The target is a pyridoxamine 5'-phosphate oxidase N-terminal domain-containing protein. The site combines helical surface, much of it nonpolar, with acidic loops, and the binder is a nanobody (VHH). Every structure and outcome here is computed, so "stronger" and "weaker" reflect predictions and not measured affinities.

Target sequence: MKDQTLGSAVRDRLATERIAWLCTLRPDGSPHVTPVWFVFVRDTWWIGAERTSVKLRNVENDARVSLALEGGEAPVVAEGRAKVWHVPPDGSPQPAAGQPAAGAAGPGSAAVPPDVAAAFIAKYDWDATASPPSARGRVLFEVPVGRWLLAGTAQ

Starting nanobody: EVQLLESGGGEVQPGGSLRLSCAASGFTFSTSSMSWYRQAPGKQREWVSTISRKGRIVYAESVKGRFTISRDNAKNTLYLQMSSLRAEDTAVYYCAKLARRSRSGPLKYENSYYWGQGTLVTVKP

Modelled complex:
């Protein structure tokens, strides 16, 4: 029986490493790769992005993504499909925790799960639940791991 | 060396209150985010609350409105005020600090969290 249980060393890296590389697909199918901030919570990558970013437009067109940590001698690479969470400005009222918004706009966006918000505070001192007044709003990508391509052991 | 020492656990009746403390040393407490976790017998360790260096606070839904996290940077101490305690709050409570990787140094693997020894909270049935 084969399973994809992660070793504790890989889980420690996912908790503490600050940069992952996110690959998304442009509408013409070409790859787009950028560094991102992320946290790994409940076997899911959570990624910060700006509402105006190319990676958001890519994911809205094609949800398939790949993610890699730095350091290719012990590579960590995952694939999955991104869901988009729209974070309202100014810490808008909290809907039911863990439920994505029904739409992309306006009041009633789902609240960021509290454990995810805590992880971003711990890793980056960054409040994922609110936008400062000068921001245009934020998005998070929720990427449950579809499969681990590489999980800390190189071939 | 990072050290975290929890205290203040004990037995309490349902609806009662306890105040946990965590004495911290070996790092700059005032610039660190700090967390409480707990582990009930036979269960995985679960996150309870986090406070950022600037005082932003997040709670797990199961404790929101009943628990209050705070910090005293002058005393290098993290607190958890627990009230309206229930049987499901019975657990060993841990003070926690996430290990920080430097961007300017070589990449290396470290433990993800520094933990204290824990303090037991028992809410009688």
């Amino acid at each position: 029986m084969k399973d994809q249980t992660l070793g504790s060393a890989v889980r420690d890296r996912l908790a503490t490493e600050r940069i992952a590389w996110l690959c998304t697909l442009r509408p013409d199918g070409s790859p787009h790769v950028t560094p991102v901030w992320f946290v790994f919570v409940r076997d899911t990558w959570w990624i910060g992005a700006e509402r105006t970013s190319v990676k958001l437009r890519n994911v809205e067109n094609d949800a398939r993504v790949s993610l890699a940590l730095e350091g290719g001698e012990a590579p960590v690479v995952a694939e999955g499909r991104a869901k988009v969470w729209h974070v309202p400005p100014d810490g808008s009222p909290q809907p039911a925790a863990g439920q994505p918004a029904a739409g992309a706009a306006g009041p009633g966006s789902a609240a960021v799960p509290p454990d995810v918000a805590a992880a971003f505070i711990a890793k980056y001192d960054w409040d994922a639940t609110a936008s400062p007044p000068s921001a245009r709003g934020r998005v998070l990508f929720e990427v449950p791991v579809g499969r681990w391509l590489l999980a800390g052991t190189a071939q | 060396e990072v050290q975290l020492l929890e205290s203040g656990g004990g037995e309490v009746q349902p609806g009662g209150s306890l105040r946990l403390s965590c004495a911290a040393s070996g790092f700059t407490f005032s610039t660190s985010s700090m967390s409480w976790y707990r582990q009930a017998p036979g269960k995985q360790r679960e996150w309870v609350s986090t406070i950022s260096r600037k005082g932003r606070i997040v709670y797990a839904e199961s404790v929101k409105g009943r628990f209050t996290i705070s910090r005293d940077n002058a005393k290098n101490t993290l607190y958890l005020q627990m009230s309206s305690l229930r049987a499901e709050d019975t657990a060993v409570y841990y003070c926690a600090k996430l290990a920080r990787r430097s961007r300017s140094g070589p990449l290396k693997y470290e433990n993800s969290y520094y933990w204290g020894q824990g303090t037991l909270v028992t809410v009688k049935p």

Residues are numbered sequentially along each chain, without an antibody numbering scheme. In the starting model, the binder's S33, W47, T50 and V58 lie against the target helix spanning P114 to K123, while its L98 reaches between that helix and the one bearing A15 and T16. Binder R53, R56 and R101 form salt bridges with target D125, D127 and E17, respectively, and binder S112 hydrogen-bonds to target D12. Each candidate is built from and compared with the working design, the best sequence so far.

## Candidate 1: R56K

With R56K in CDR2, the modelled interaction gets stronger. Lysine keeps the salt bridge to target D127 and adds a hydrogen bond to T129, which may explain the gain. Binder V58 shifts onto target A118 and I121, and the binder's backbone gains a hydrogen bond from G105 to E17 while losing one from S112 to D12. The mutation is carried forward.

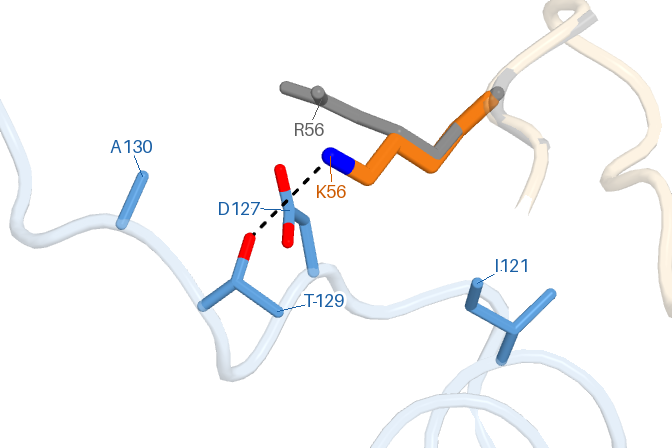
R56K, with the old side chain gray, the new one orange, and target I121, D127, T129 and A130 blue. These views use one predicted model apiece and draw its polar contacts as dashes; the description keeps to bonds found in a majority of the models.

## Candidate 2: L98F

L98F in CDR3 makes the modelled interaction much weaker. Leucine nestles among target A15, T16, A122 and K123, whereas the phenylalanine variant cannot be placed reliably. A rigid ring may be too large for this space.

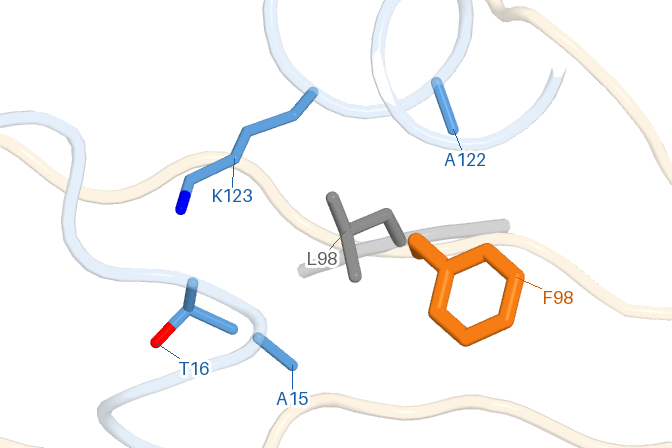
L98F beside target A15, T16, A122 and K123.

## Candidate 3: L98M

The modelled interaction also gets much weaker with L98M. No dependable binding arrangement replaces leucine's fit between the target helices. Methionine is nonpolar but unbranched and flexible, suggesting that hydrophobicity alone is insufficient.

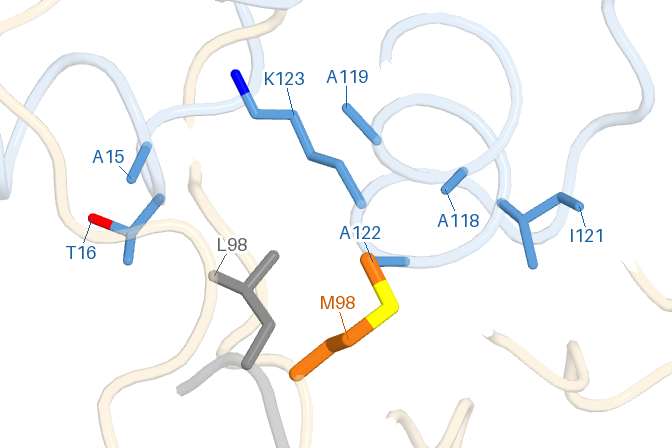
L98M overlaid on the working design's pose, near target A15, T16, A122 and K123.

## Candidate 4: R53K, V58L, G105L

Combining R53K and V58L in CDR2 with G105L in CDR3 weakens the modelled interaction. K53 preserves the salt bridge to target D125, L58 trades target I121 for A117, and L105 loses glycine's backbone hydrogen bond to target E17. Binder S33 and T50 also leave I121, although K56 reaches it. No single mutation can be blamed.

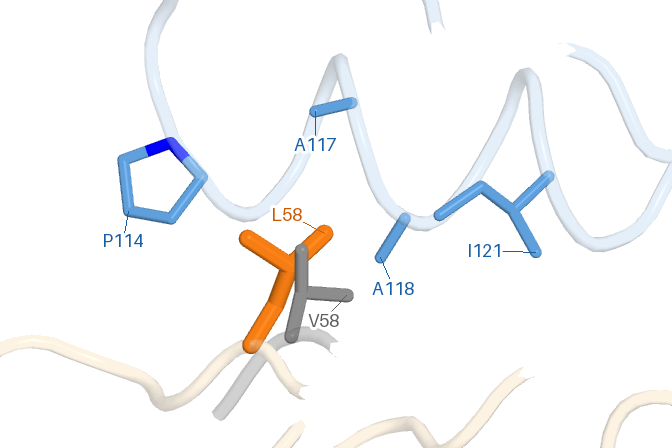
V58L beside target P114, A117, A118 and I121.

## Candidate 5: S112F

S112F in CDR3 leaves the modelled interaction far weaker. Serine sits against target D12 and hydrogen-bonds to it. Phenylalanine adds bulk without a hydroxyl, and the binder's position becomes uncertain.

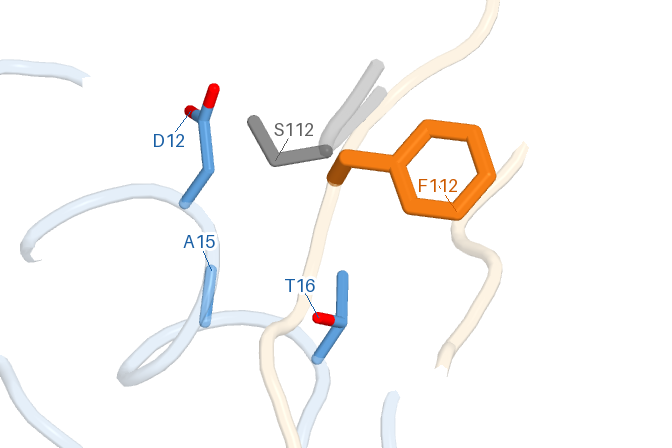
S112F overlaid on the working design's pose, near target D12, A15 and T16.

## Candidate 6: L98I

With L98I, the modelled interaction gets much weaker. Leucine's contacts with both target helices give way to an unreliable complex. Isoleucine is the same size but branches nearer the backbone, so the three substitutions together point to a need for leucine's shape.

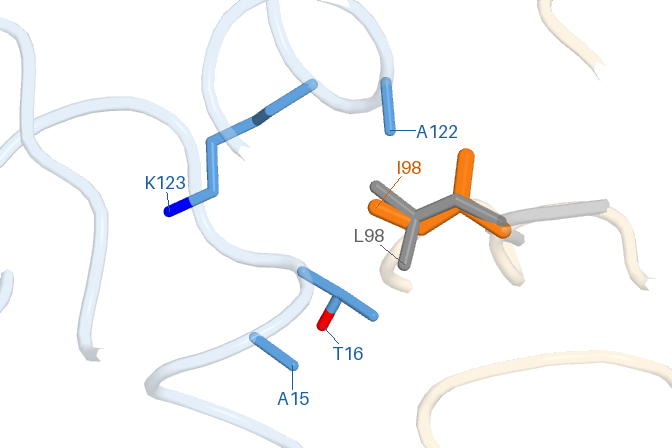
L98I among target A15, T16, A122 and K123.

## Candidate 7: S104D

The CDR3 mutation S104D greatly weakens the modelled interaction. Serine hydrogen-bonds to target E70, while aspartate finds no lasting partner, plausibly because the two acids repel. Binder G105 and P106 also lose their contacts with target E17 and A74.

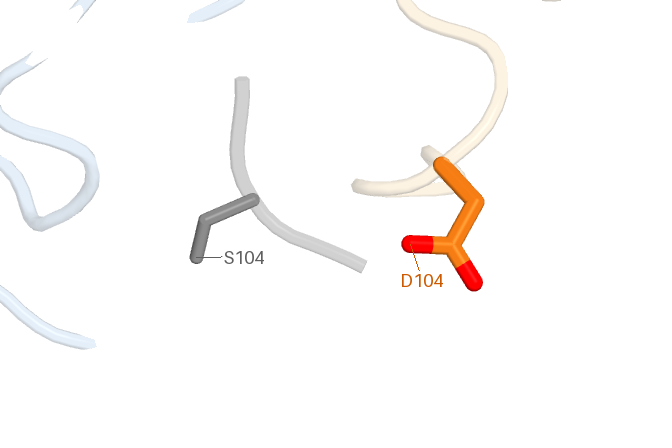
S104D with the old binder overlaid on the new pose and no target residue close enough to draw.

## Candidate 8: R53S, K54S, V58F

Together, R53S, K54S and V58F in CDR2 make the modelled interaction weaker. S53 gives up the salt bridge to target D125, and position 54 has no stable contact before or after. F58 spreads across target P114, A117, A118, I121 and T129, but binder S33 and T50 lose I121. The broader aromatic contact apparently fails to offset the losses, though the individual effects cannot be separated.

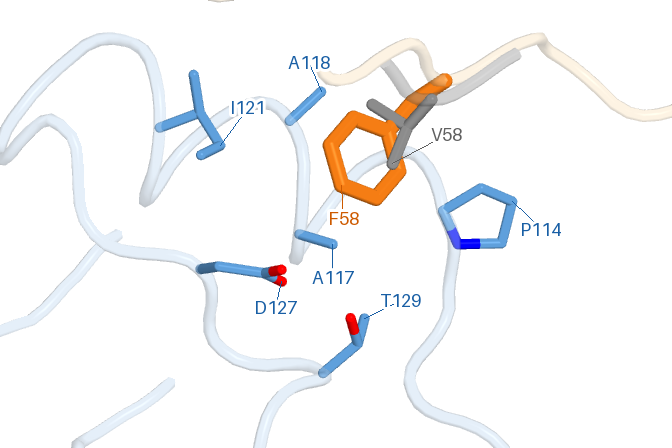
V58F with target P114, A117, A118, I121, D127 and T129.

## Candidate 9: G105D

The modelled interaction becomes far weaker with G105D in CDR3. Glycine's backbone hydrogen-bonds to target E17, whereas the variant has no trustworthy placement. Aspartate may repel E17 or restrict a loop shape that glycine allows.

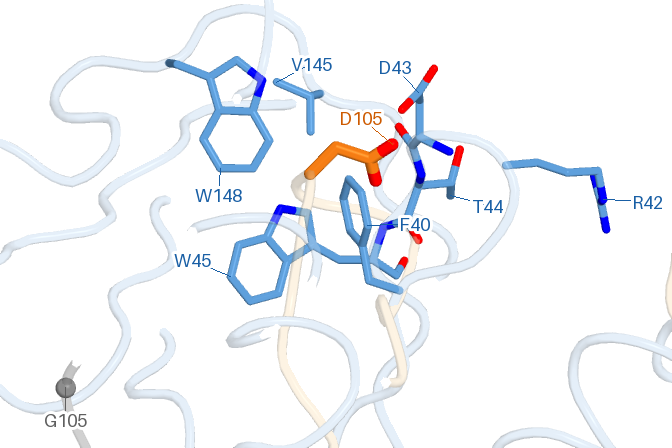
G105D overlaid on the working design's pose, with target residues including F40, R42, W45 and W148.

## Candidate 10: S112R

S112R makes the modelled interaction much weaker. Arginine could in principle replace serine's hydrogen bond with a salt bridge to target D12, yet no convincing complex emerges. As with phenylalanine, size is the likely obstacle.

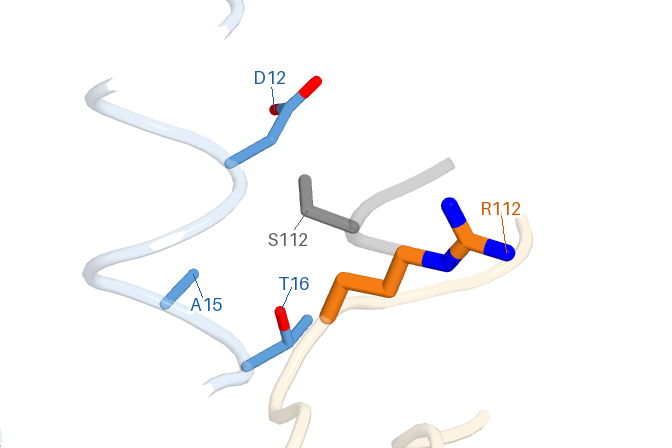
S112R overlaid on the working design's pose, beside target D12, A15 and T16.

## Candidate 11: S52Y

After S52Y in CDR2, the modelled interaction is far weaker. Serine only grazes target I121 and D125, and tyrosine leaves the binding geometry unresolved. Light contact does not necessarily mean there is room for a ring.

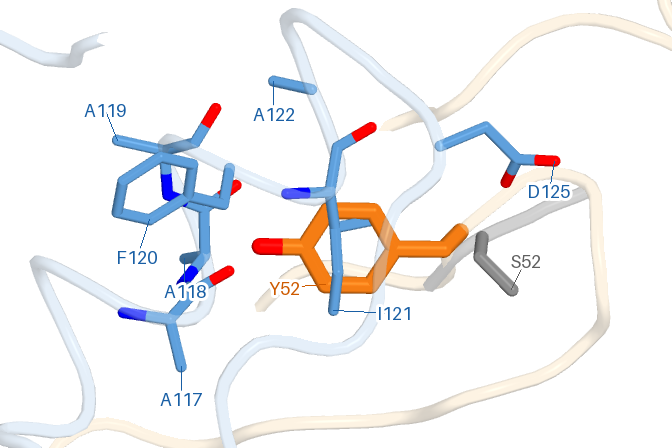
S52Y overlaid on the working design's pose, near target A117 through A122 and D125.

## Candidate 12: I51F

I51F, also in CDR2, sharply weakens the modelled interaction. Isoleucine makes only marginal contact with target I121, and the variant cannot be positioned with confidence. The contacts do not explain so large an effect.

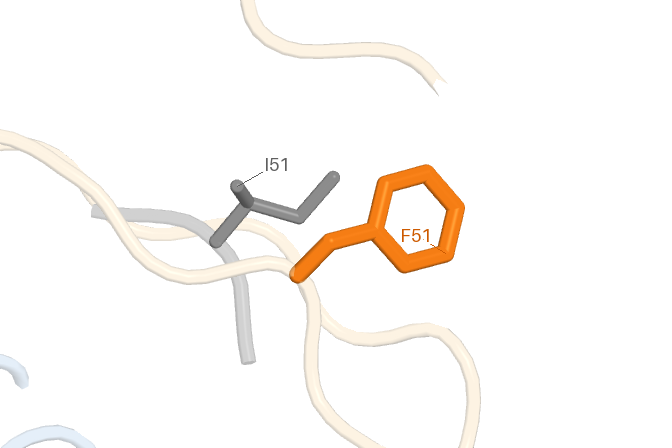
I51F, with no target residue near enough to show.

## Candidate 13: T50W

With T50W in CDR2, the modelled interaction gets much weaker. Threonine rests against target A118 and I121, while tryptophan yields no reliable arrangement. Its large ring probably crowds the helix.

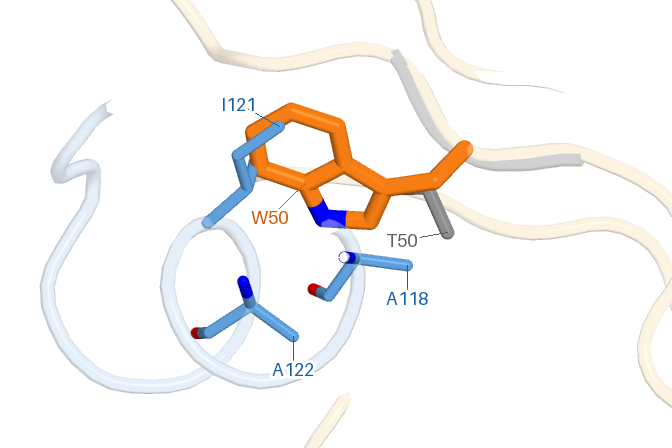
T50W overlaid on the working design's pose, beside target A118, I121 and A122.

## Candidate 14: S112G

S112G makes the modelled interaction stronger. In place of serine's side-chain bond, the backbones of binder G112 and N111 both hydrogen-bond to target D12. This comes despite lost contacts from binder R101, S104 and G105 to target T16, E70 and E17, respectively. Glycine may let the backbone approach D12 more closely, consistent with the results for bulky residues here. The mutation joins the working design.

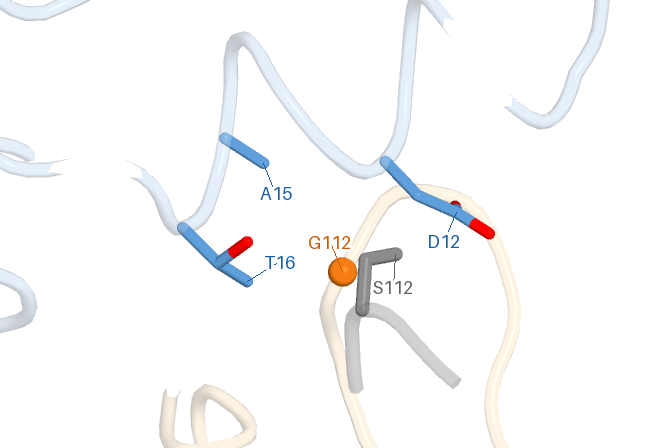
S112G beside target D12, A15 and T16.

## Candidate 15: A99H

The modelled interaction gets weaker with A99H in CDR3. Alanine and histidine both merely brush target T16, so the contacts offer no clear explanation.

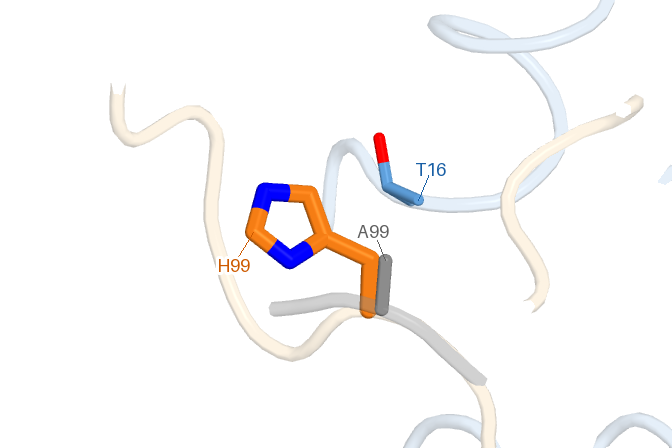
A99H near target T16.

## Candidate 16: S33L

S33L in CDR1 leaves the modelled interaction much weaker. Serine lies against target I121 and hydrogen-bonds to its backbone. With leucine the complex is poorly defined, possibly because the larger side chain cannot fit so near the helix.

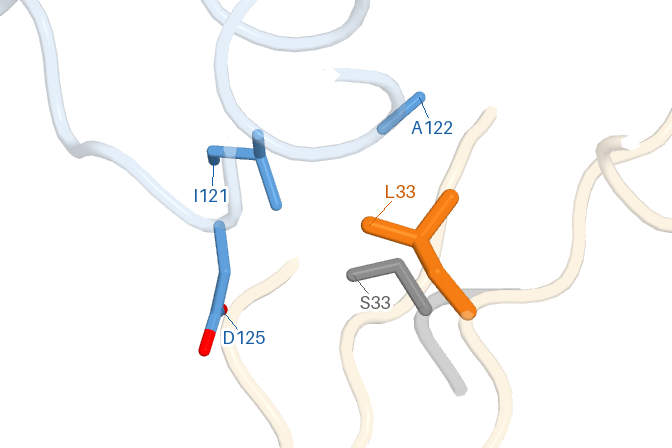
S33L beside target I121, A122 and D125.

## Candidate 17: K56F, E110R, G112V

When K56F in CDR2 accompanies E110R and G112V in CDR3, the modelled interaction gets far weaker. No credible placement remains. Phenylalanine cannot keep lysine's salt bridge to target D127, and valine may hinder the backbone's approach to target D12, which binder E110 only skims. Any of the three could contribute.

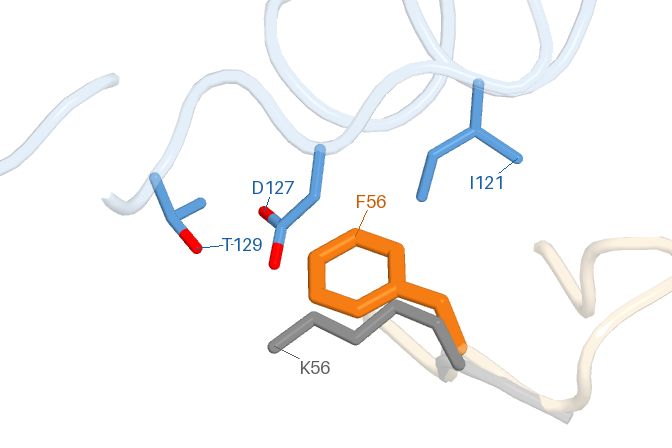
K56F overlaid on the working design's pose, near target I121, D127 and T129.

## Candidate 18: S33A, R53K, Y109T

With S33A, R53K and Y109T, one in each CDR, the modelled interaction gets stronger. A33 stays against target I121 without serine's hydrogen bond, K53 keeps the salt bridge to target D125, and T109, like tyrosine, scarcely reaches target D12. These contacts do not explain the gain, and no mutation can be credited alone. All three are retained.

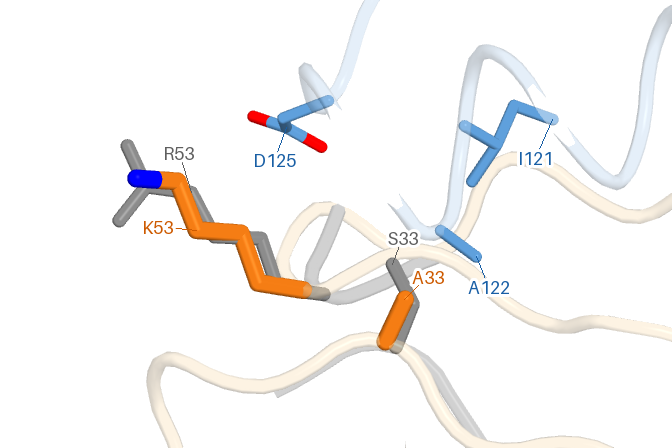
S33A and R53K with target I121, A122 and D125.

## The resulting design

Candidate 18 ranks highest, carrying S33A, R53K, R56K, Y109T and S112G. Its modelled interaction is much stronger than that of the starting nanobody, and its interface is predicted with confidence.

Final sequence: EVQLLESGGGEVQPGGSLRLSCAASGFTFSTSAMSWYRQAPGKQREWVSTISKKGKIVYAESVKGRFTISRDNAKNTLYLQMSSLRAEDTAVYYCAKLARRSRSGPLKTENGYYWGQGTLVTVKP

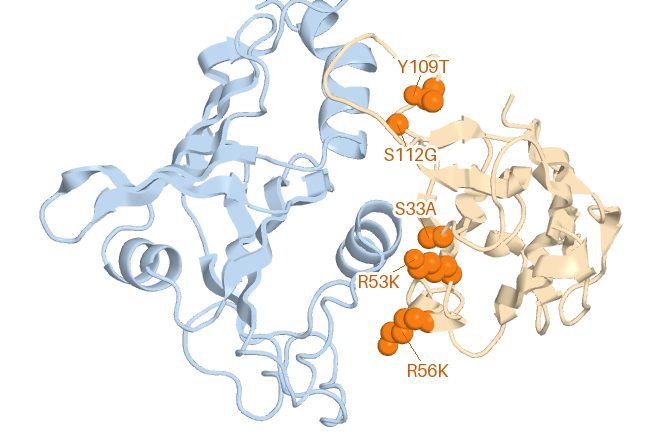
The final complex, with the target pale blue, the binder pale orange and the side chains that differ from the start as orange spheres.

## What the target favors

The predictions favor a close, largely nonpolar fit against the target helices. Binder A33, T50, V58 and framework W47 cover target P114, A118 and I121, while binder L98 contacts A15, A122 and K123. Leucine is preferred at 98 over every alternative tried, and compact side chains appear to suit positions 33, 50 and 52.

At the acidic loops, the favored design offers positive charge: binder K53, K56 and R103 pair with target D125, D127 and E70. Lysine outranks arginine at 56, and either maintains the salt bridge at 53. Target D12 is best met by the backbone of binder residues 111 and 112, with glycine at 112.

The predictions disfavor bulky replacements at binder positions 33, 50, 52 and 112, phenylalanine at 51, histidine at 99, and aspartate at 104 or 105, where CDR3 can approach the target's E70 and E17.